# Side-chain substitutions in a minibinder against a Cytobacillus nuclease-like protein

The target was a nuclease-like protein from Cytobacillus, possibly one domain of it: MIVKSKTKPLLLHQLEALLNRIPDNHSKRRYIEEDYAKQRAGYKGEKSLEYHLSYLPEKDYYIFHDLRLSAGKHYFQIDILILTPFFISILEVKNISGSLYFNPVFTQLVRTIEDTEEGFPDPVKQVKRQAYHLKSWIEEQRFPVPPIEPLVVIGNERSVIKFHPRDKINPQLVIPSSEIPYKINYFTNKYKAEAYSTRQLKKLITKLEISHTPLLTEILQRYQISPAELKQGVQCQKCFPFR

The starting design was a 66-residue minibinder: GVKVFRRGDLAEVQLSKPGQNEIVVYLDLYEDVEEQLRNHLRALFSAITERQIEETVRIVRDFLAQ

Predicted complex (target, then binder):
């Protein structure tokens, strides 16, 4: 069952509203348009995984998209959280094109496109850190901690995924999106000890939902635009969805 | 499909099937190549059968014996 669906982010709505109100010849319009295209592409790419998630039986799995939680003084975000009475799986989704080389020695993802190499922060390290923070959050909420299975999912099906010869870890953690249902079924068959009663599970689901803390952005401040620079009409902060 | 190439001290094994990313694993030729490949296949493909593993291992073994 999808408990928290992927929704259009507040930032994307704010960018649309700003583009409708900024003059066509404004010096910052191109910059705002580029940011909007980037945010829209990211949102659309993450929604494409709903097809593969739909192969999970709805009665057996509780699915949360874009969950942002607080652990102590910092926030962490999980692209996809799959909750069962027996285990949790968390998915870090990467929509990256090209040849993707996972090197465990340097903890780096190296992308190659037409002989050009670019380094990215290691998404395996990222999802493991998210798993650590999730464990801490569950403990703070006074729930039992189940097995937590972190995965990196390559959302771009045209990408080539390459592993270092001596890498015994990343091949277990980095999967194509088409492998999601098979990997989750593997965990379902692996974990047989109930961590949560039906009552505990319902309480945890509710706690996850109410604890979600969206990131809020001051859109005019982000681009250093005064209200006076907007098209003629109502010029008030209430005309943008800042509240 | 399975394609195998010798790359110096490594064997490059390209694993592909329709509707999925191509996956490339490298095997260290100075270690147990067949065990390395079995471990990679089990890690990468949760639904893979032992028959499928051994068929892939046989293809790689036959190539490296040339």
């Amino acid at each position: 069952m999808i408990v928290k669906s992927k929704t259009k982010p507040l930032l994307l709505h704010q960018l649309e509203a700003l583009l409708n109100r900024i003059p066509d010849n404004h010096s910052k319009r191109r910059y705002i348009e580029e940011d909007y295209a980037k945010q829209r592409a990211g949102y659309k790419g993450e929604k494409s995984l709903e097809y593969h998630l739909s192969y999970l039986p709805e009665k057996d799995y509780y699915i949360f998209h874009d969950l942002r939680l607080s652990a102590g003084k910092h926030y962490f975000q999980i692209d996809i959280l799959i909750l069962t009475p027996f285990f949790i799986s968390i998915l870090e989704v990467k929509n990256i094109s090209g040849s993707l080389y996972f090197n465990p020695v340097f903890t780096q993802l190296v992308r190659t496109i037409e002989d050009t190499e670019e380094g990215f922060p290691d998404p395996v390290k990222q999802v493991k850190r998210q798993a650590y923070h999730l464990k801490s959050w569950i403990e703070e909420q006074r729930f039992p901690v189940p097995p937590i299975e972190p995965l990196v999912v390559i959302g771009n099906e045209r990408s080539v995924i390459k592993f270092h010869p001596r890498d015994k870890i990343n091949p277990q953690l980095v999967i194509p999106s088409s492998e999601i249902p098979y990997k989750i079924n593997y965990f379902t068959n692996k974990y047989k000890a109930e961590a949560y009663s039906t009552r505990q599970l319902k309480k945890l689901i509710t706690k996850l939902e109410i604890s979600h803390t969206p990131l809020l952005t001051e859109i005019l401040q982000r681009y250093q635009i005064s209200p006076a620079e907007l098209k003629q009409g109502v010029q008030c902060q209430k005309c943008f969805p800042f509240r | 499909g399975v394609k195998v190439f010798r790359r110096g001290d490594l064997a490059e094994v390209q694993l592909s099937k329709p509707g999925q990313n191509e996956i490339v694993v490298y095997l260290d030729l100075y270690e147990d190549v067949e065990e390395q490949l079995r471990n990679h296949l089990r890690a990468l493909f949760s639904a893979i059968t032992e028959r499928q593993i051994e068929e892939t291992v046989r293809i790689v073994r036959d190539f490296l014996a040339q």

The site centred on a target strand running from Val160 to Phe163, to which the binder's Glu22 and Val24 made backbone hydrogen bonds. Beside it, the target's Phe163, Pro165, Pro171 and Pro176 offered a nonpolar surface, and a helix presented Glu179, Tyr182, Lys183 and Tyr186.

All structures and binding effects described here were computed, not measured. Each variant was built on and compared with the best design so far, called the baseline.

## 1. E22F/S46E

The binder's Glu22 lay against the target's Val160, while its Ser46 rested on Tyr182, Lys183 and Tyr186. With phenylalanine and glutamate in their places, predicted binding was weaker. The variant could not be placed reliably on the target. Both side chains grew, so crowding is possible, but neither can be singled out.

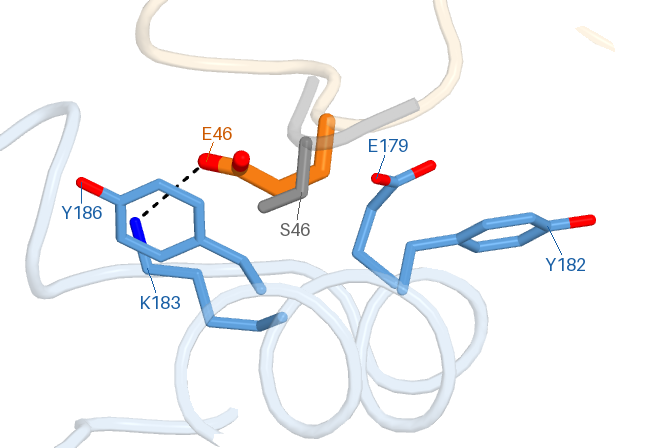
S46E near the target's Glu179, Tyr182, Lys183 and Tyr186, with the old side chain gray, the new one orange and target residues blue. In every panel, a dashed line is a polar contact in that particular model; the text goes by what most predictions agree on, which may be fewer bonds.

## 2. Q20I/F45K

Gln20 in a binder loop touched the target's Pro176 and hydrogen-bonded to Ser178 and Glu179, while the binder's Phe45 only grazed Glu179. This pair ranked worse, and its binding arrangement was uncertain. Isoleucine cannot make glutamine's side-chain hydrogen bonds, and lysine replaces an aromatic ring with a charge; either might have mattered.

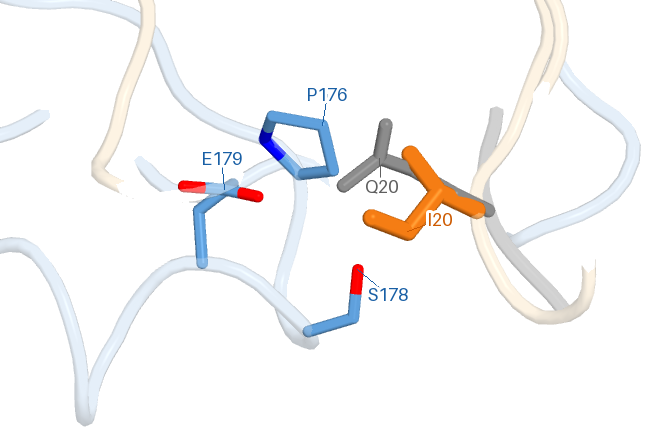
Q20I, overlaid on the earlier design's pose, with the target's Pro176, Ser178 and Glu179.

## 3. F45N/S46R

These neighbouring binder residues faced the target helix, Phe45 brushing Glu179 and Ser46 meeting Tyr182, Lys183 and Tyr186. The variant was predicted to bind more weakly and had no dependable pose. Ser46 had now been replaced by long side chains of both charges, hinting at limited room, though each came with a second substitution.

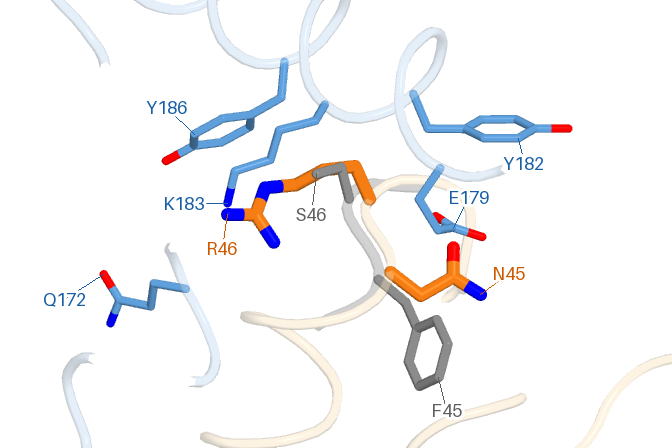
S46R and F45N with the target's Gln172, Glu179, Tyr182, Lys183 and Tyr186.

## 4. L44Y

Leu44, on the binder's first helix, nestled against the target's Phe163 and Pro171. Tyrosine here made predicted binding weaker. No trustworthy pose emerged, but a rigid ring tipped with a hydroxyl may be too large and too polar for this patch.

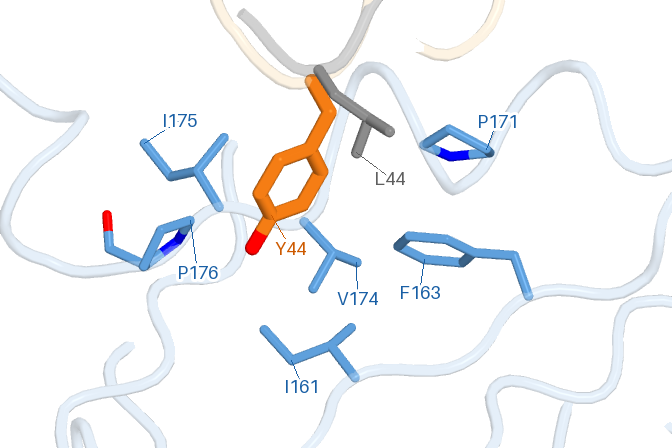
L44Y among the target's Ile161, Phe163, Pro171, Val174, Ile175 and Pro176.

## 5. L44R

Arginine was next to replace the binder's Leu44 against the target's Phe163 and Pro171. It ranked worse, again with the binder's placement unresolved. Burying a charge against nonpolar rings is costly, and together with the tyrosine result this suggested a preference for a compact hydrocarbon side chain.

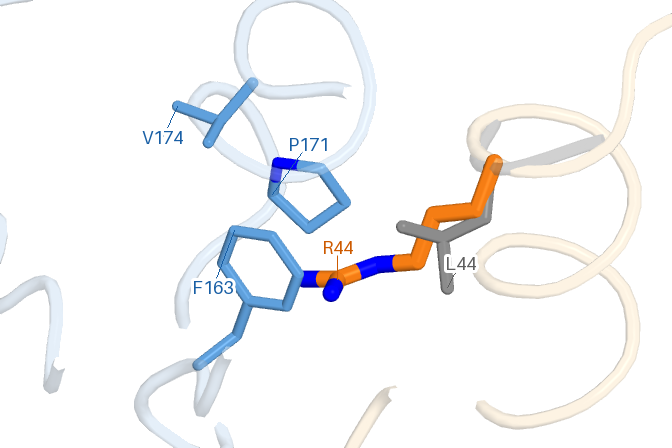
L44R, overlaid on the earlier design's pose, with the target's Phe163, Pro171 and Val174.

## 6. A43V

One step back along the helix, the binder's Ala43 touched the target's Pro171 and Gln172. Valine left predicted binding about the same, so the starting design remained the baseline. A little extra nonpolar bulk seemed tolerable, although the pose was too uncertain to show what it contacted.

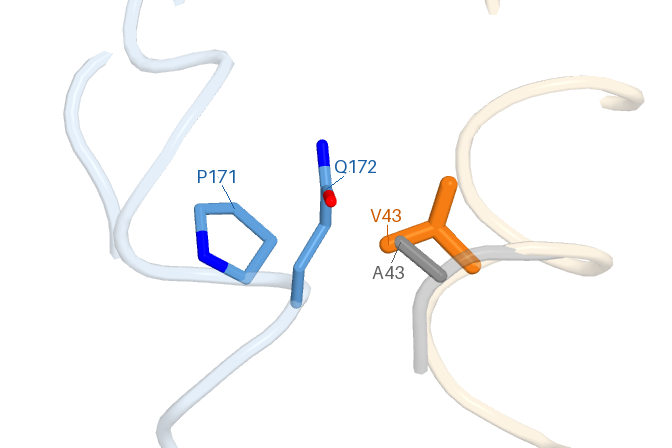
A43V beside the target's Pro171 and Gln172.

## 7. A11L/N21S

The binder's Ala11 had no consistent target contact. Its Asn21 hydrogen-bonded to the backbone of the target's Asn156 and Ser159 and lay against Glu157, Ile161 and Pro176. Predicted binding was weaker with leucine and serine, and no reliable pose was found. Serine may be too short to reproduce asparagine's network, though leucine could also have disturbed the binder's own fold.

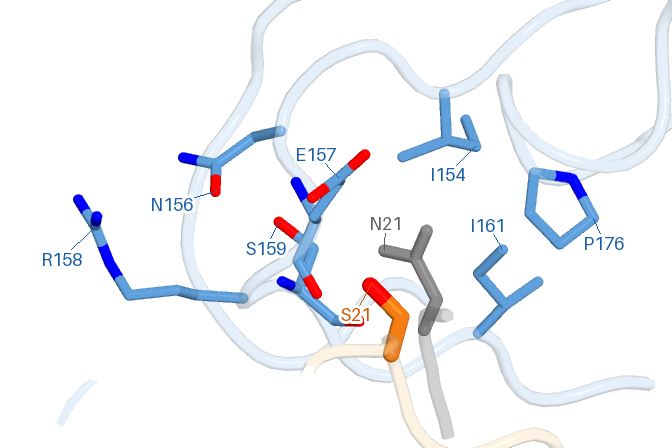
N21S, overlaid on the earlier design's pose, with the target's Ile154, Asn156 to Ser159, Ile161 and Pro176.

## 8. E22M

The binder's Glu22 held its charged side chain against the target's Val160 while its backbone bonded to Ile161. With methionine, the modelled interface improved, and E22M entered the baseline.

Met22 kept both contacts, so the gain probably came from better-matched chemistry: a flexible nonpolar chain can cover valine without pulling a carboxylate away from water. Phenylalanine had ranked worse here, but it is more rigid and had been accompanied by S46E.

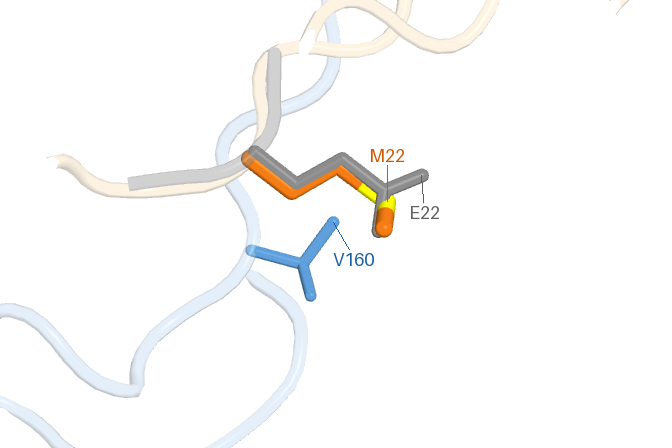
E22M next to the target's Val160.

## 9. L44V

This substitution shortened the binder's Leu44, which sat on the target's Phe163 and Pro171. The variant ranked about level with the baseline and was not kept. Val44 still reached both residues, suggesting that the patch accepted a smaller aliphatic group more readily than tyrosine or arginine.

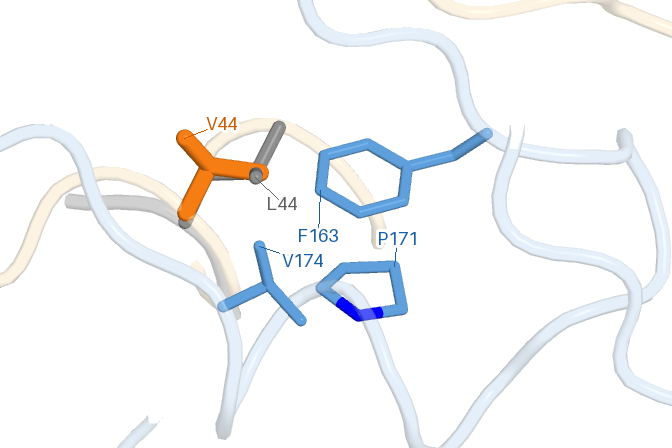
L44V with the target's Phe163, Pro171 and Val174.

## 10. H40M

His40, on the binder's first helix, made a hydrogen bond to the backbone of the target's Pro165. The methionine variant was predicted to bind far more tightly and became the baseline, retaining E22M.

Met40 gave up that bond and settled against Pro171, which binder residues 43 and 44 also touched. It probably helped complete a hydrophobic cluster around the proline. A hydrogen bond may contribute little when both partners could bond to water instead, whereas covering nonpolar surface is often favorable.

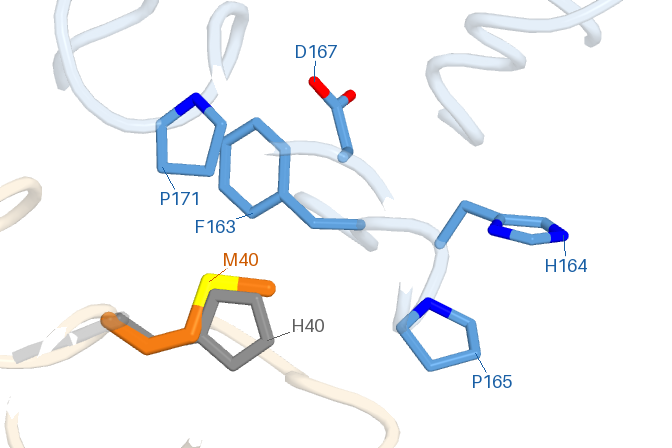
H40M with the target's Phe163, His164, Pro165, Asp167 and Pro171.

## 11. N21A/M40K

Alanine replaced the binder's Asn21, with its bonds to the target backbone at Asn156 and Ser159, and lysine replaced Met40 on Pro171. The modelled interface deteriorated sharply.

Ala21 lost those bonds, though it touched Ser159 and Ile161, and new backbone bonds joined it to Glu157 and the binder's Met22 to Ser159. Lys40 left Pro171 and bonded to the backbone of Pro165 and Asp167. The new hydrogen bonds apparently could not make up for the lost asparagine network and nonpolar contact, whose separate costs are unknown.

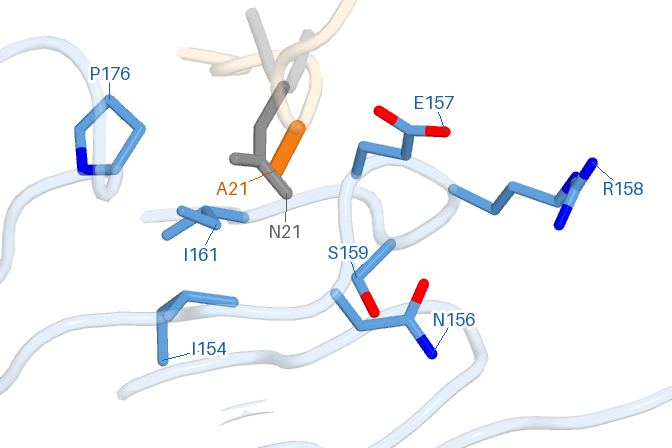
N21A with the target's Ile154, Asn156 to Ser159, Ile161 and Pro176.

## 12. Q20R/M40F

In the baseline, the binder's Gln20 rested on the target's Pro176 and its Met40 on Pro171. Arginine and phenylalanine together produced little change in predicted binding, and neither was adopted.

Arg20 lay against Ser178, while Phe40 spanned Phe163, Pro165 and Pro171. This fitted a preference for nonpolar residues at position 40. The broader contact brought no net gain, although the two substitutions could have offset each other.

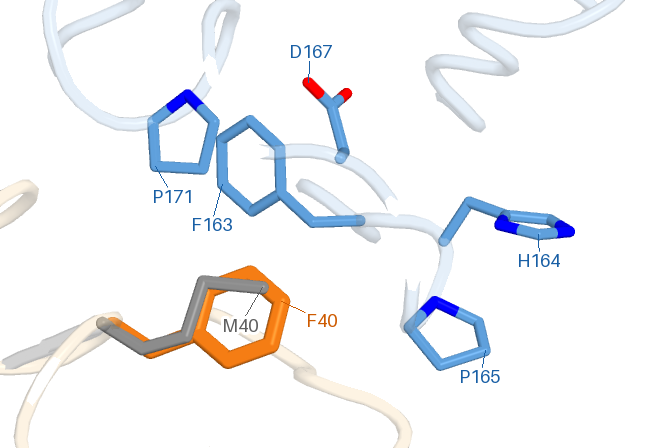
M40F with the target's Phe163, His164, Pro165, Asp167 and Pro171.

## 13. Y30H/L44I

Tyr30 sat in a binder loop without lasting target contact, and Leu44 met the target's Phe163 and Pro171. Predicted binding was stronger with histidine and isoleucine, and both joined the baseline.

His30 likewise stayed off the target, Ile44 kept the same partners, and the binder's Ala43 lost its contact with Gln172. Isoleucine's branching may fit the patch better, or histidine may have acted through the binder's fold. The contacts did not settle which.

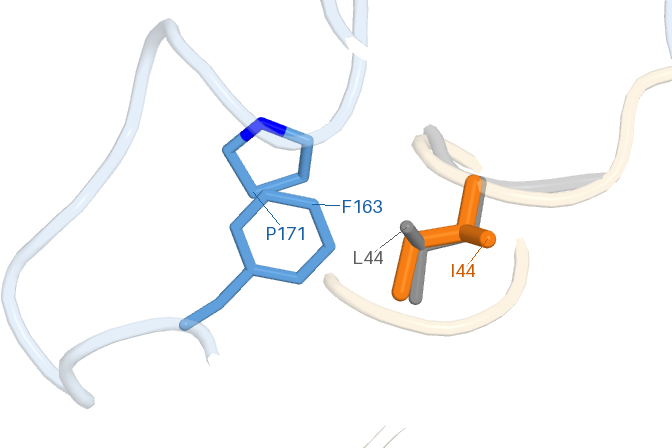
L44I against the target's Phe163 and Pro171.

## 14. G19E

Gly19, in a binder loop, only skimmed the target's Glu157. Glutamate in its place ranked worse and was dropped. Glu19 remained at the fringe of Glu157, and elsewhere a backbone hydrogen bond from the binder's Ser46 to the target's Glu179 disappeared. Repulsion between like charges or the loss of glycine's backbone freedom could explain the result.

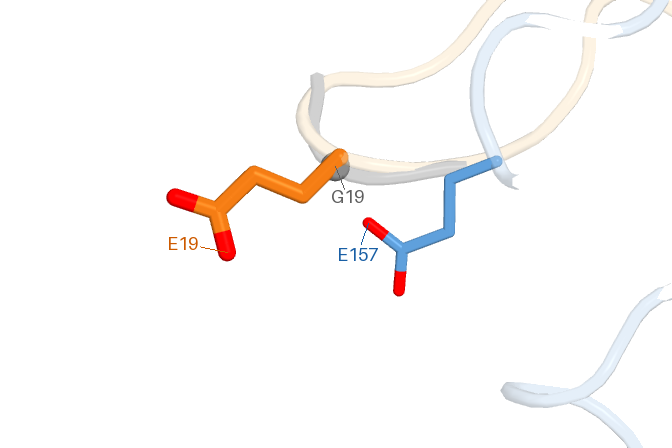
G19E near the target's Glu157.

## 15. A43E

The binder's Ala43 now touched just Pro171 on the target. With glutamate there, the design was predicted to bind more weakly. Glu43 kept that contact and added both packing and a hydrogen bond with Gln172. Since valine had seemed tolerable, the likelier problem was a charge at the edge of the hydrophobic cluster, which the new bond did not repay.

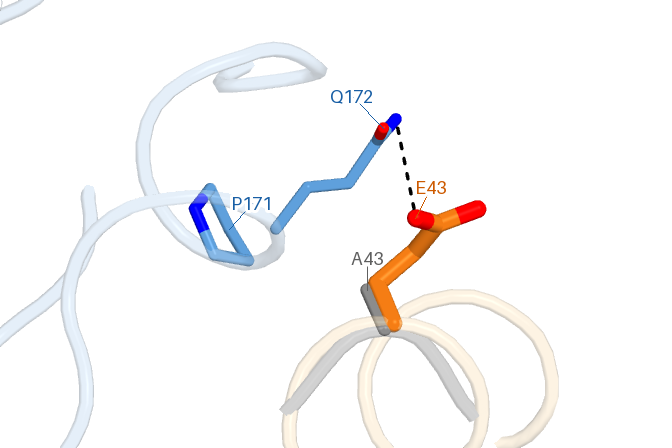
A43E beside the target's Pro171 and Gln172.

## 16. K17R/F45Y

The binder's Lys17 had formed a salt bridge with the target's Glu179 in the starting design but had no stable partner in this baseline, and Phe45 grazed the same glutamate. With arginine and tyrosine the ranking hardly moved, so the baseline stood.

Arg17 restored the salt bridge, and Tyr45 stayed in marginal contact. The binder's Gln20 gained a hydrogen bond to Glu179 while Ser46 lost its own. The glutamate seemed to exchange partners without net benefit.

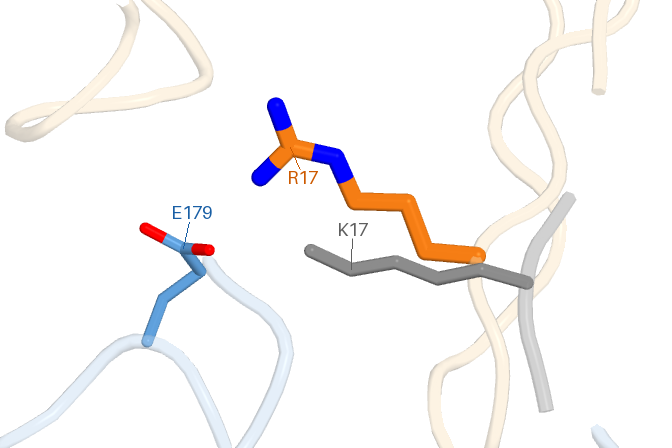
K17R with the target's Glu179.

## 17. F45Y

Here tyrosine alone replaced the binder's Phe45, at the margin of the target's Glu179. Predicted binding was essentially unchanged, and the substitution was not retained. Tyr45 made fuller contact with Glu179, whose hydrogen bond again passed from the binder's Ser46 to Gln20. That exchange therefore did not require Arg17, whose salt bridge appeared to have added little.

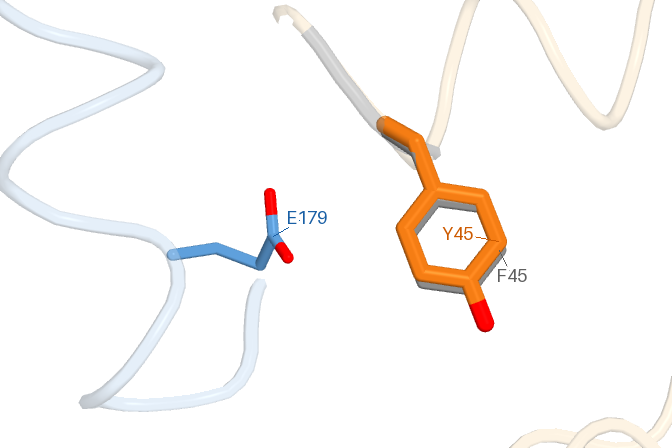
F45Y with the target's Glu179.

## 18. E55D

Glu55, on the binder's second helix, made no regular contact with the target. The aspartate variant ranked much the same and was not adopted. Asp55 also had no target partner, and shortening a side chain away from the interface while keeping its charge probably altered little.

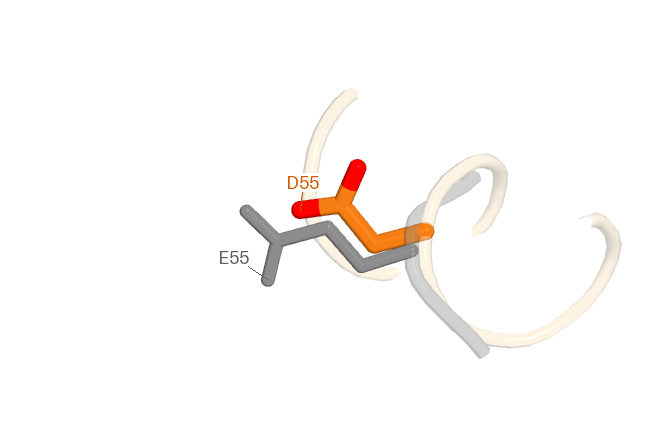
E55D, with no target residue close enough to be drawn.

## The resulting design

The best design was variant 13, carrying E22M/Y30H/H40M/L44I. It ranked far better than the start, and its interface was modelled with confidence.

Its sequence was: GVKVFRRGDLAEVQLSKPGQNMIVVYLDLHEDVEEQLRNMLRAIFSAITERQIEETVRIVRDFLAQ

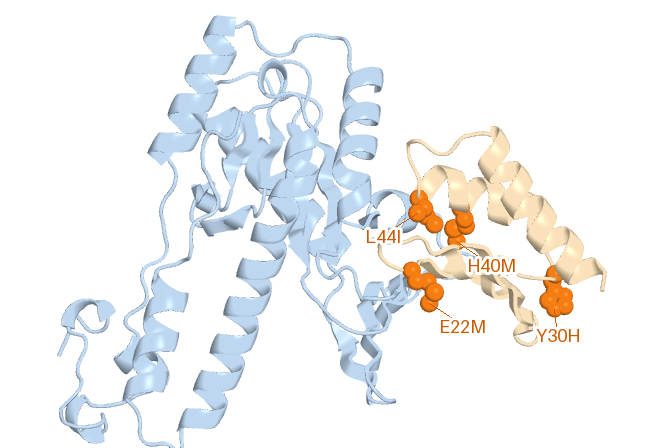
The whole final complex, with the target pale blue, the binder pale orange and side chains that differ from the start as orange spheres.

## What this target wants from a binder

The predictions favored a binder that pairs with the target's strand and covers the nonpolar surface beside it. Binder residues 22, 24 and 26 supplied backbone hydrogen bonds to Ile161 and Phe163. Among the side chains, Met22 suited Val160 better than glutamate did, Ile23 covered Phe163 and Pro176, and Tyr26 met Tyr101, Lys162 and Pro165, although positions 23, 24 and 26 were never varied.

Around the target's Pro171, the predictions favored nonpolar residues at binder positions 40, 43 and 44. Methionine at 40 gave the largest predicted gain from a single substitution, and phenylalanine appeared acceptable. Position 43 suited alanine or perhaps valine, and 44 suited isoleucine, leucine or valine. Tyrosine or arginine at 44 and glutamate at 43 were disfavored, as was lysine at 40 when paired with N21A.

Outside this cluster, the predictions supported keeping the binder's Asn21 for its bonds to the target backbone and a small Ser46 against Tyr182, Lys183 and Tyr186, though both were changed only alongside other substitutions. They disfavored glutamate at 19, near the target's Glu157, and showed no clear reward for new polar contacts with Glu179.